The target is a DUF479 domain-containing protein from Roseimicrobium.

Target sequence: MNWLAHVHLSPPDVEFQLGNLLADVLRREPRGVMGPSFEAGRCCHAAIDRFTDTHPIVHRSKMRIIPSHRRYAGILVDMFYDHFLAKNWEQFHESTLRDFTRQFQAEATSRRHQLPEDGADLIEYLVREDRLYSYRKLDGIEAALQRMSLRLTARWKKTVRMQDAVAPVRLHGEEMEKDFLEFFPELMAYVASGEWWSARSARDAA

Starting nanobody, numbered sequentially rather than by an antibody scheme: DVQLQASGGGSVQAGGSLRLSCVASQNILQFFKLGWYRQVPGSQRERVALIIEDTPLYAGSVEGRFTISRDNAKNSIYLQMNNLKPEDSAVYYCRAADDDDYWGQGTQVTVSS

Co-folded model of the target and the binder:
């Protein structure tokens, strides 16, 4: 899952939401520097990714990616699923996407001085770009994939054009959207169950 | 491995302009974050200007006076500094970051009143 899903799957606690959202950007930050809610959000992020990456429905969606782009299927499905979350938002949250992202962005901005610099910079960037709200349209996903593709092309010295996978979804994305609508309630139930946290707490107490 | 070479510092009077340059040994498009930081002796290094993807971010103290840019063909990052003030005096460092974090050696800017 991408940035929008990580914020959505968090409780309405900005510290937890920030831990979940910023887990990758702050992966080198020592544990225990941030408060308990932030660290729980970090653990939730890892649990979401593990559950998603091993799920049969997610595998089915990956196999729908055009053969020429299947090596990027993990990134592509994560981005398309955040789009489908935004598109179908009213099925999964009582507030509008506009109000949810606006409230999160306001609360995250008020906390930004308490974050490590790389986290604060990412928050400022996401707010400036209205990035989470932009995922409601495939144009927003396409722009994000194009930016990632430019970076990967430069890094690998091989042409990467993940944005070319957007046109098939724009025309024939109904089956992947059905996959998402089947998958996301299972992910929500898994996160809400707390089993990912209970198992961790038992291991840490041992 | 990435090397960053900063240059373009010098001495100017208040109100003057300078243009800092930073040349990377590899394609700068590979980096999520590119930017300029500055440090006065005895203080922490502070953010001046960044580009995150295509989005520039500025410290409040320099917004409207400084402009960050890049030239992808030259693997270079620039900081155009206009209307310089004595408090802008510092060593300026360029940075390129993604999974790994790379810093230039710094270039001194000195603004006299």

Every structure and binding effect here is computed, not measured.

The first mutant is Gln30Asn + Ile52Val + Asp99Glu. Gln30 in CDR1 rests on target Ala154 and Arg155, and Ile52 in CDR2 on target Asp121 and Tyr125. Asp99 in CDR3 forms salt bridges with target Arg27 and Arg155 and a backbone hydrogen bond to Arg28. Following these edits, the predicted complex is far less stable. No reliable pose emerges, so the cause is unclear, and the starting nanobody remains the best design so far.

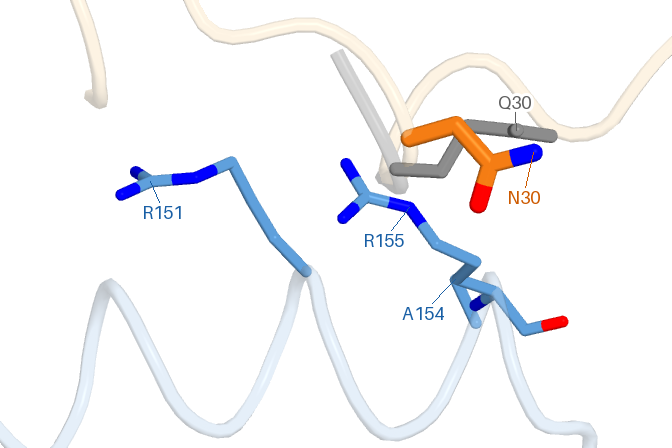
Gln30Asn near target Arg151, Ala154 and Arg155, with the old side chain gray, the new one orange and target residues blue. In every panel, a dashed line is a polar contact in that particular model; a bond that most other predictions lack is treated as absent in the text.

Phe32Leu + Lys33Thr + Asp98Glu alters CDR1 and CDR3. Phe32 lies against target Leu122 and Arg151, Lys33 pairs with target Asp118 and Asp121, and Asp98 with target Arg155. The variant's modelled grip loosens sharply. Its placement is too uncertain to blame any one edit.

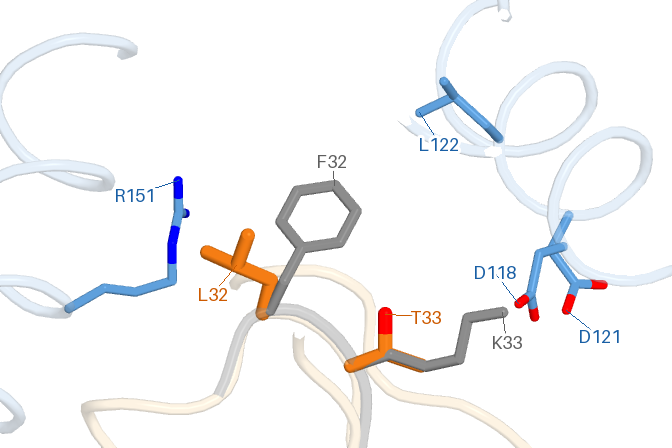
Phe32Leu + Lys33Thr laid onto the earlier pose, with target Asp118, Asp121, Leu122 and Arg151.

Ile52Leu + Asp54Ser + Asp98Asn reshapes the side chain on target Asp121 and Tyr125 and removes two charges, one grazing target Arg147 and one paired with Arg155. Predicted binding drops steeply. Again there is no trustworthy pose to explain it.

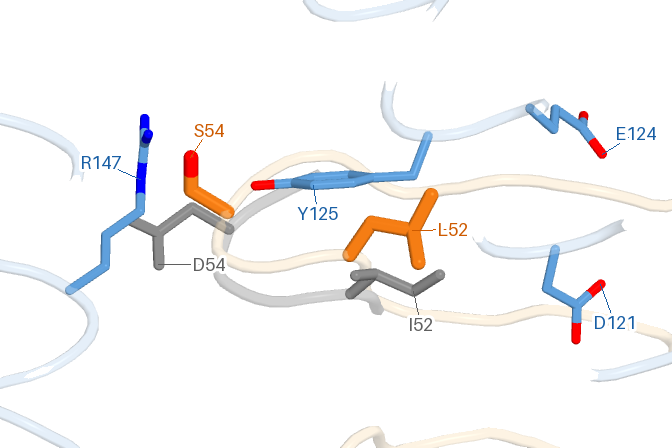
Ile52Leu + Asp54Ser laid onto the earlier pose, with target Asp121, Glu124, Tyr125 and Arg147.

Arg95Asn replaces the CDR3 residue that forms a salt bridge with target Asp118. The prediction flags a possible affinity loss. Asn95 makes no lasting contact, binder Asp101 now sits near Asp118, and binder Glu53 loses its bridge to target Arg131. The arginine probably both anchors Asp118 and offsets the negative charge of its own loop.

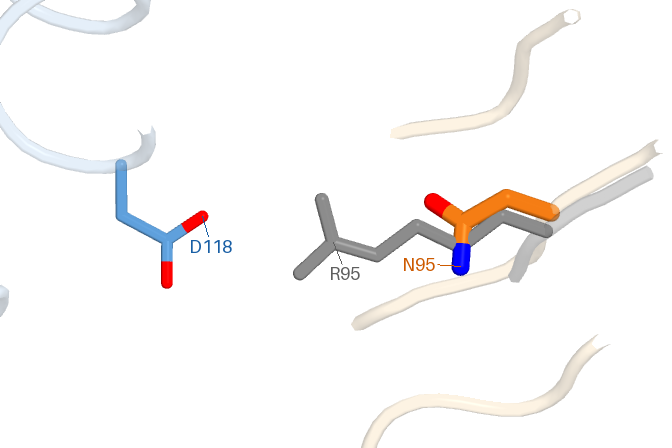
Arg95Asn with target Asp118.

Asp99Gln neutralizes the CDR3 partner of target Arg27 and Arg155. Predicted affinity after this edit is improved, and the mutant becomes the best design so far. Both salt bridges go, while the backbone hydrogen bond to target Arg28 stays. The contacts alone do not explain the gain; perhaps thinning a run of four aspartates eases repulsion near the target's acidic patch.

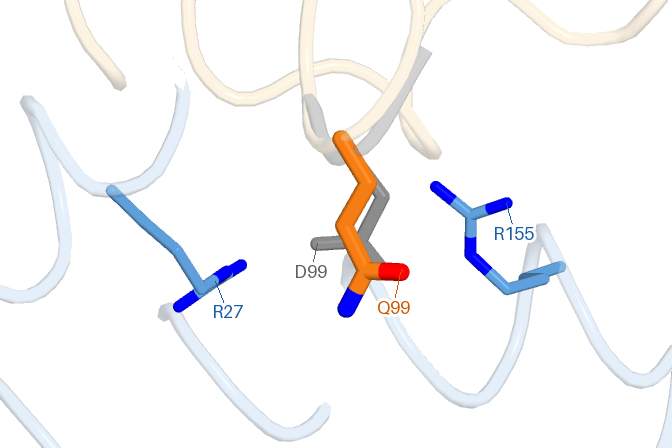
Asp99Gln with target Arg27 and Arg155.

Phe32Met + Leu50Pro + Asp98Arg changes the ring on target Leu122 and Arg151, the CDR2 leucine on target Asp121, and the acid facing target Arg155. The modelled complex is less stable than with the best design so far. Met32 touches target Trp3 and Arg151, Pro50 hardly reaches Asp121, and Arg98 puts positive charge beside Arg155. Repulsion and poorer packing could both contribute.

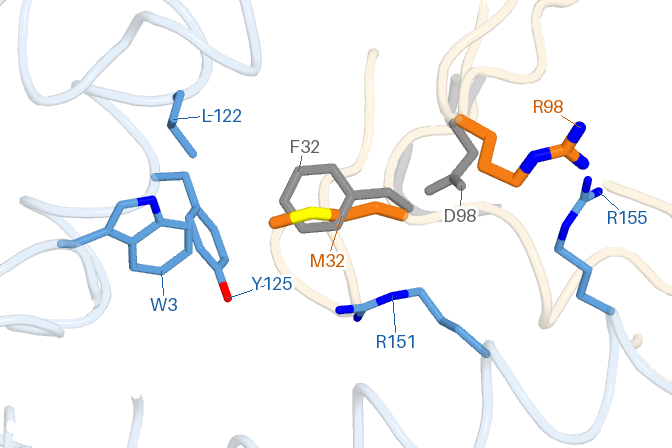
Phe32Met + Asp98Arg with target Trp3, Leu122, Tyr125, Arg151 and Arg155.

In Leu57Ala + Asp100Gln, the original CDR2 leucine covers target Glu124, Tyr125 and Arg128, while the CDR3 aspartate now only brushes target Arg28. The predicted grip loosens greatly. Ala57 just reaches Glu124, and Gln100 has no stable contact. Lost coverage of the target helix is the likelier cause, though the edits are not separated.

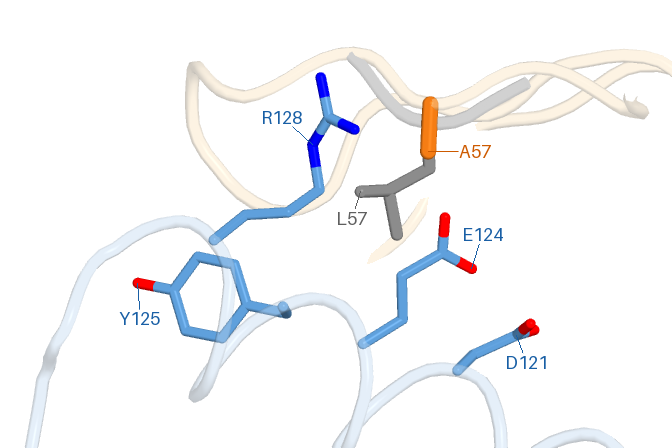
Leu57Ala with target Asp121, Glu124, Tyr125 and Arg128.

Ala97Leu enlarges a CDR3 residue with no consistent target contact. Computed binding stays about level, and the edit is not kept. Leu97 skims target Arg28 and Asp118, suggesting room for bulk but little to bury it against.

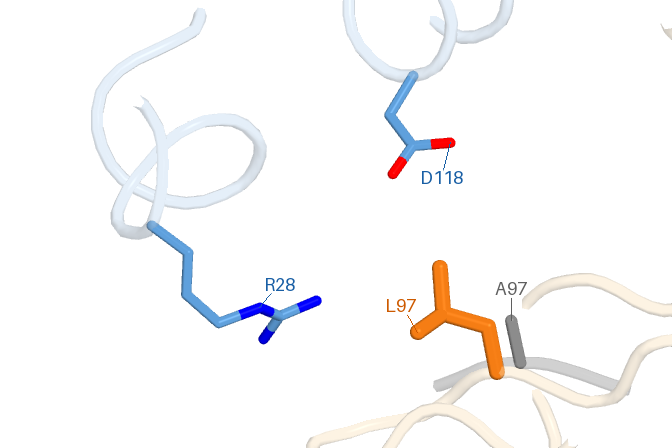
Ala97Leu with target Arg28 and Asp118.

Next is Leu29Phe + Thr55Tyr + Asp100Asn. Leu29 in CDR1 grazes target Leu150, Arg151 and Ala154, and Asp100 grazes target Arg28. Thr55 in CDR2 sits against target Tyr125, Arg128 and Glu129, hydrogen-bonding to the last. The prediction flags a possible large affinity loss. Phe29 stays peripheral, Asn100 drifts out of contact, and Tyr55 keeps Tyr125 and Arg128 but loses Glu129. A hydroxyl carried so far out may be unable to replace threonine's.

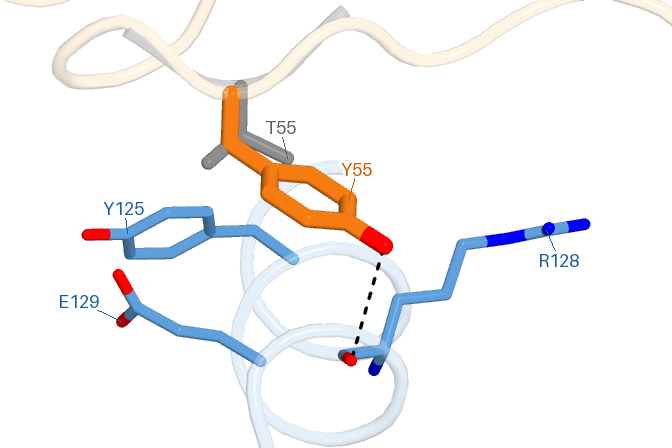
Thr55Tyr with target Tyr125, Arg128 and Glu129.

Lys33Thr + Pro56Ile replaces the lysine bridging target Asp118 and Asp121 and a CDR2 proline at the edge of target Arg128. Predicted affinity is much reduced. The nanobody adopts another pose, with neither new residue in regular contact. Lost charge pairing or a loop less rigid without its proline could be responsible.

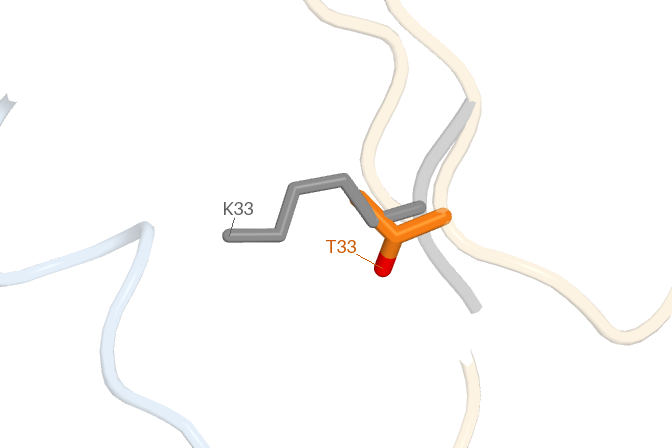
Lys33Thr, with the old binder laid onto the new pose and no target residue near enough to draw.

Leu57Phe puts a ring where leucine meets target Glu124, Tyr125 and Arg128. Following this edit, the computed complex is far less stable. Phe57 touches the same residues, but binder Thr55 stops packing against target Glu129, and binder Glu53 loses target Arg131. The ring probably displaces CDR2; taken with the alanine mutant, this suggests a site sized for leucine.

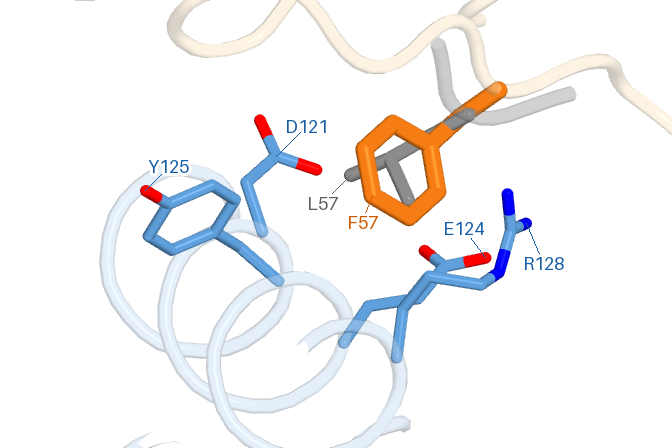
Leu57Phe with target Asp121, Glu124, Tyr125 and Arg128.

Gln99Met changes the CDR3 residue with a backbone hydrogen bond to target Arg28. The modelled grip neither tightens nor loosens appreciably, and Gln99 stays. Met99 only brushes Arg28, so the earlier gain plausibly came from removing aspartate rather than from anything particular to glutamine.

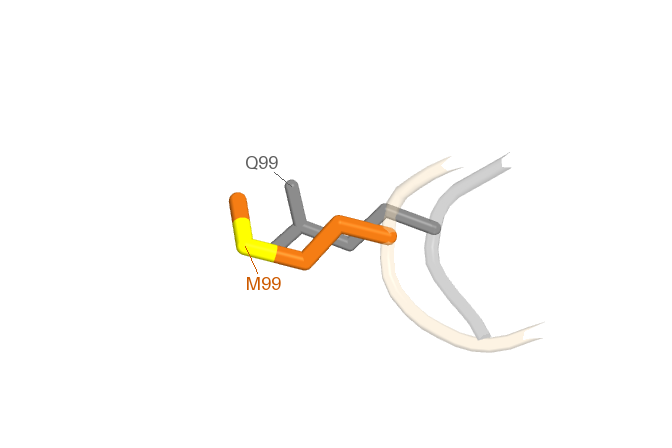
Gln99Met, with no target residue near enough to draw.

Phe32Met + Asp98Tyr revisits the ring on target Leu122 and Arg151 and the salt bridge to target Arg155. Predicted binding drops. Met32 makes only glancing contact, Tyr98 leans on Arg151 without a charge pair, and binder Glu53 loses its hydrogen bond to target Tyr125. A flexible chain may fill position 32 less well than a ring, but the missing acid could matter too.

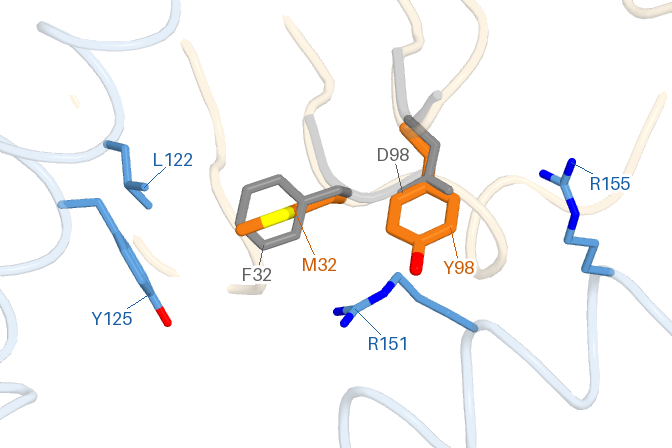
Phe32Met + Asp98Tyr with target Leu122, Tyr125, Arg151 and Arg155.

Leu29Met + Thr55Lys changes the leucine bordering target Leu150 and the threonine hydrogen-bonded to target Glu129. The computed flag is a possible large affinity loss. Met29 now packs against Leu150, and Lys55 forms a salt bridge with Glu129, so the new contacts offer no obvious explanation. Lysine may be too long, or unwelcome near target Arg128.

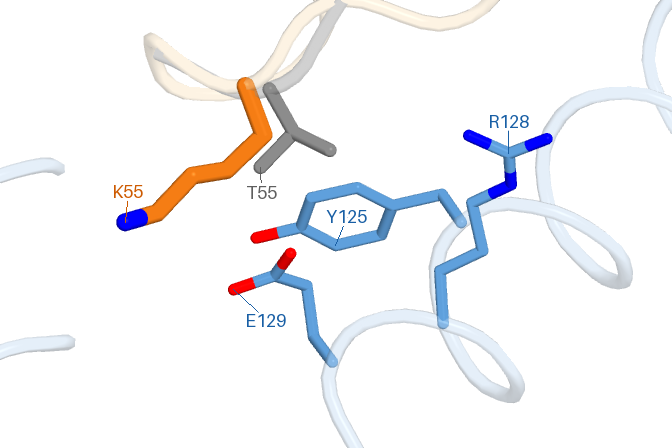
Thr55Lys with target Tyr125, Arg128 and Glu129.

Phe32Gly + Asp54Asn + Asp100Trp removes the ring on target Leu122 and Arg151 and replaces two acids lightly touching target Arg147 and Arg28. Expected affinity is greatly reduced. No dependable pose is found; the gap left by Phe32 is a plausible but unproven cause.

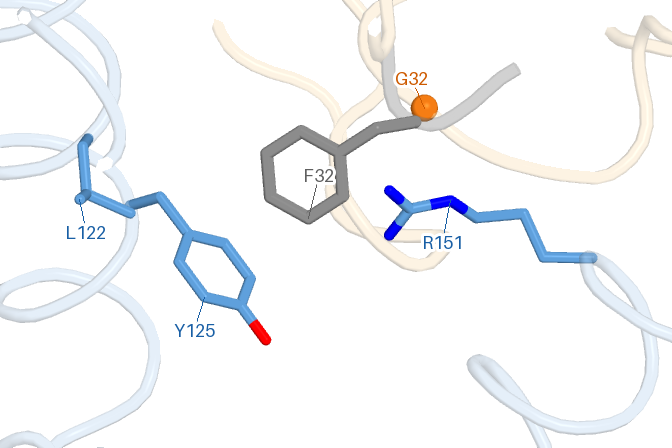
Phe32Gly with target Leu122, Tyr125 and Arg151.

Ile52Val, now alone, trims one carbon from the CDR2 side chain on target Asp121 and Tyr125. The predicted complex is far less stable. The pose changes, and Val52 has no persistent contact. Isoleucine's exact shape seems to seat the loop, which may also account for the earlier losses involving valine and leucine here.

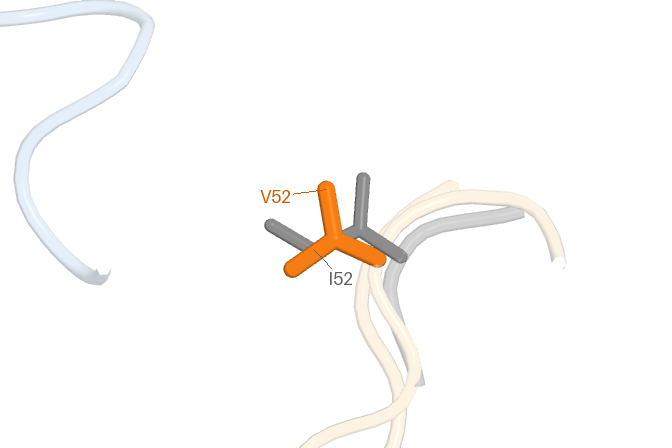
Ile52Val, with the old binder laid onto the new pose and no target residue near enough to draw.

Leu29Ala + Asp98Glu shrinks the residue grazing target Leu150, Arg151 and Ala154 and lengthens the acid paired with target Arg155. The modelled grip tightens, making this the best design so far. Ala29 keeps the same light contacts, Glu98 bridges to Arg151 instead, and binder Glu53 gains packing on target Tyr125. Longer reach may offer a better charge pair, while less bulk may help CDR1 settle; neither edit is tested alone.

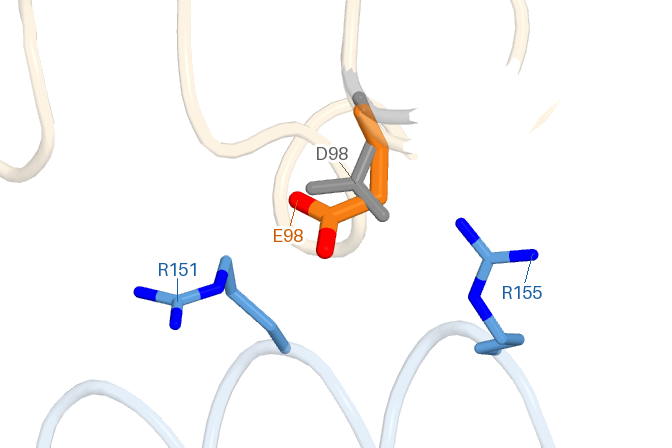
Asp98Glu with target Arg151 and Arg155.

Lys33Thr + Leu50Ile + Ala97Leu replaces the lysine paired with target Asp118 and Asp121, the leucine on Asp121, and an alanine out of contact. Predicted binding rises, and all three edits are kept. Thr33 makes no lasting contact, Ile50 still rests on Asp121, and Leu97 skims Asp118. These contacts do not explain the gain, but binder Arg95 and framework Arg47 still pair with the two aspartates, which may make the lysine dispensable in this setting.

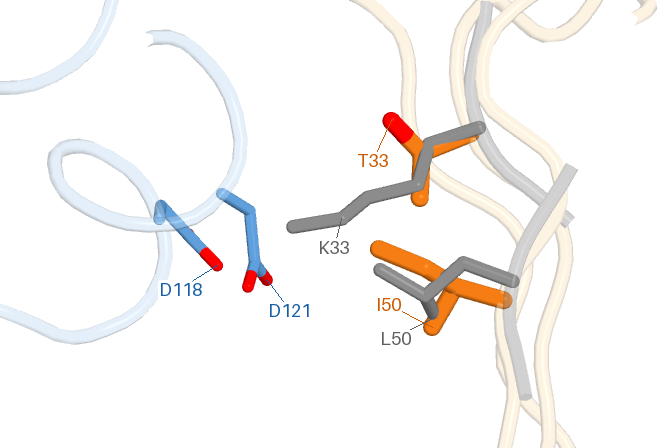
Lys33Thr + Leu50Ile with target Asp118 and Asp121.

The overall best design carries Leu29Ala + Lys33Thr + Leu50Ile + Ala97Leu + Asp98Glu + Asp99Gln. It is predicted to bind far better than the starting nanobody, with a confidently modelled interface.

Final sequence: DVQLQASGGGSVQAGGSLRLSCVASQNIAQFFTLGWYRQVPGSQRERVAIIIEDTPLYAGSVEGRFTISRDNAKNSIYLQMNNLKPEDSAVYYCRALEQDDYWGQGTQVTVSS

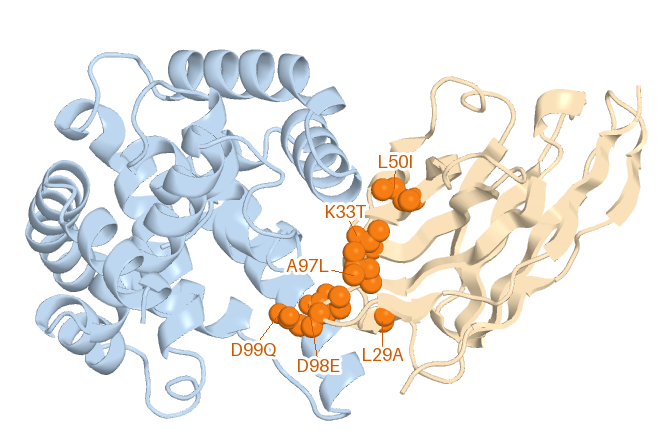
The whole final complex, with the target pale blue, the binder pale orange and side chains that differ from the start as orange spheres.

Against this target, the predictions favor closely fitted hydrophobic side chains: binder Ile52 and Leu57 around target Tyr125, isoleucine or leucine at 50 on target Asp121, and probably Phe32 on target Leu122 and Arg151. Small, polar Thr55 suits target Glu129. The favored design meets target Asp118 with Arg95, target Asp121 and Glu124 with Arg47, and target Arg147 and Arg151 with Glu53, aided at Arg151 by Glu98; Arg47 and Glu53 were never varied. Binder position 99 does better uncharged, 29 can be small, 97 accepts bulk, and 33 can lose its lysine alongside suitable edits. The predictions argue against shortening Ile52, enlarging Leu57 or removing Arg95 and, less directly, against shrinking Leu57 or Phe32, long side chains at 55, and positive charge at 98.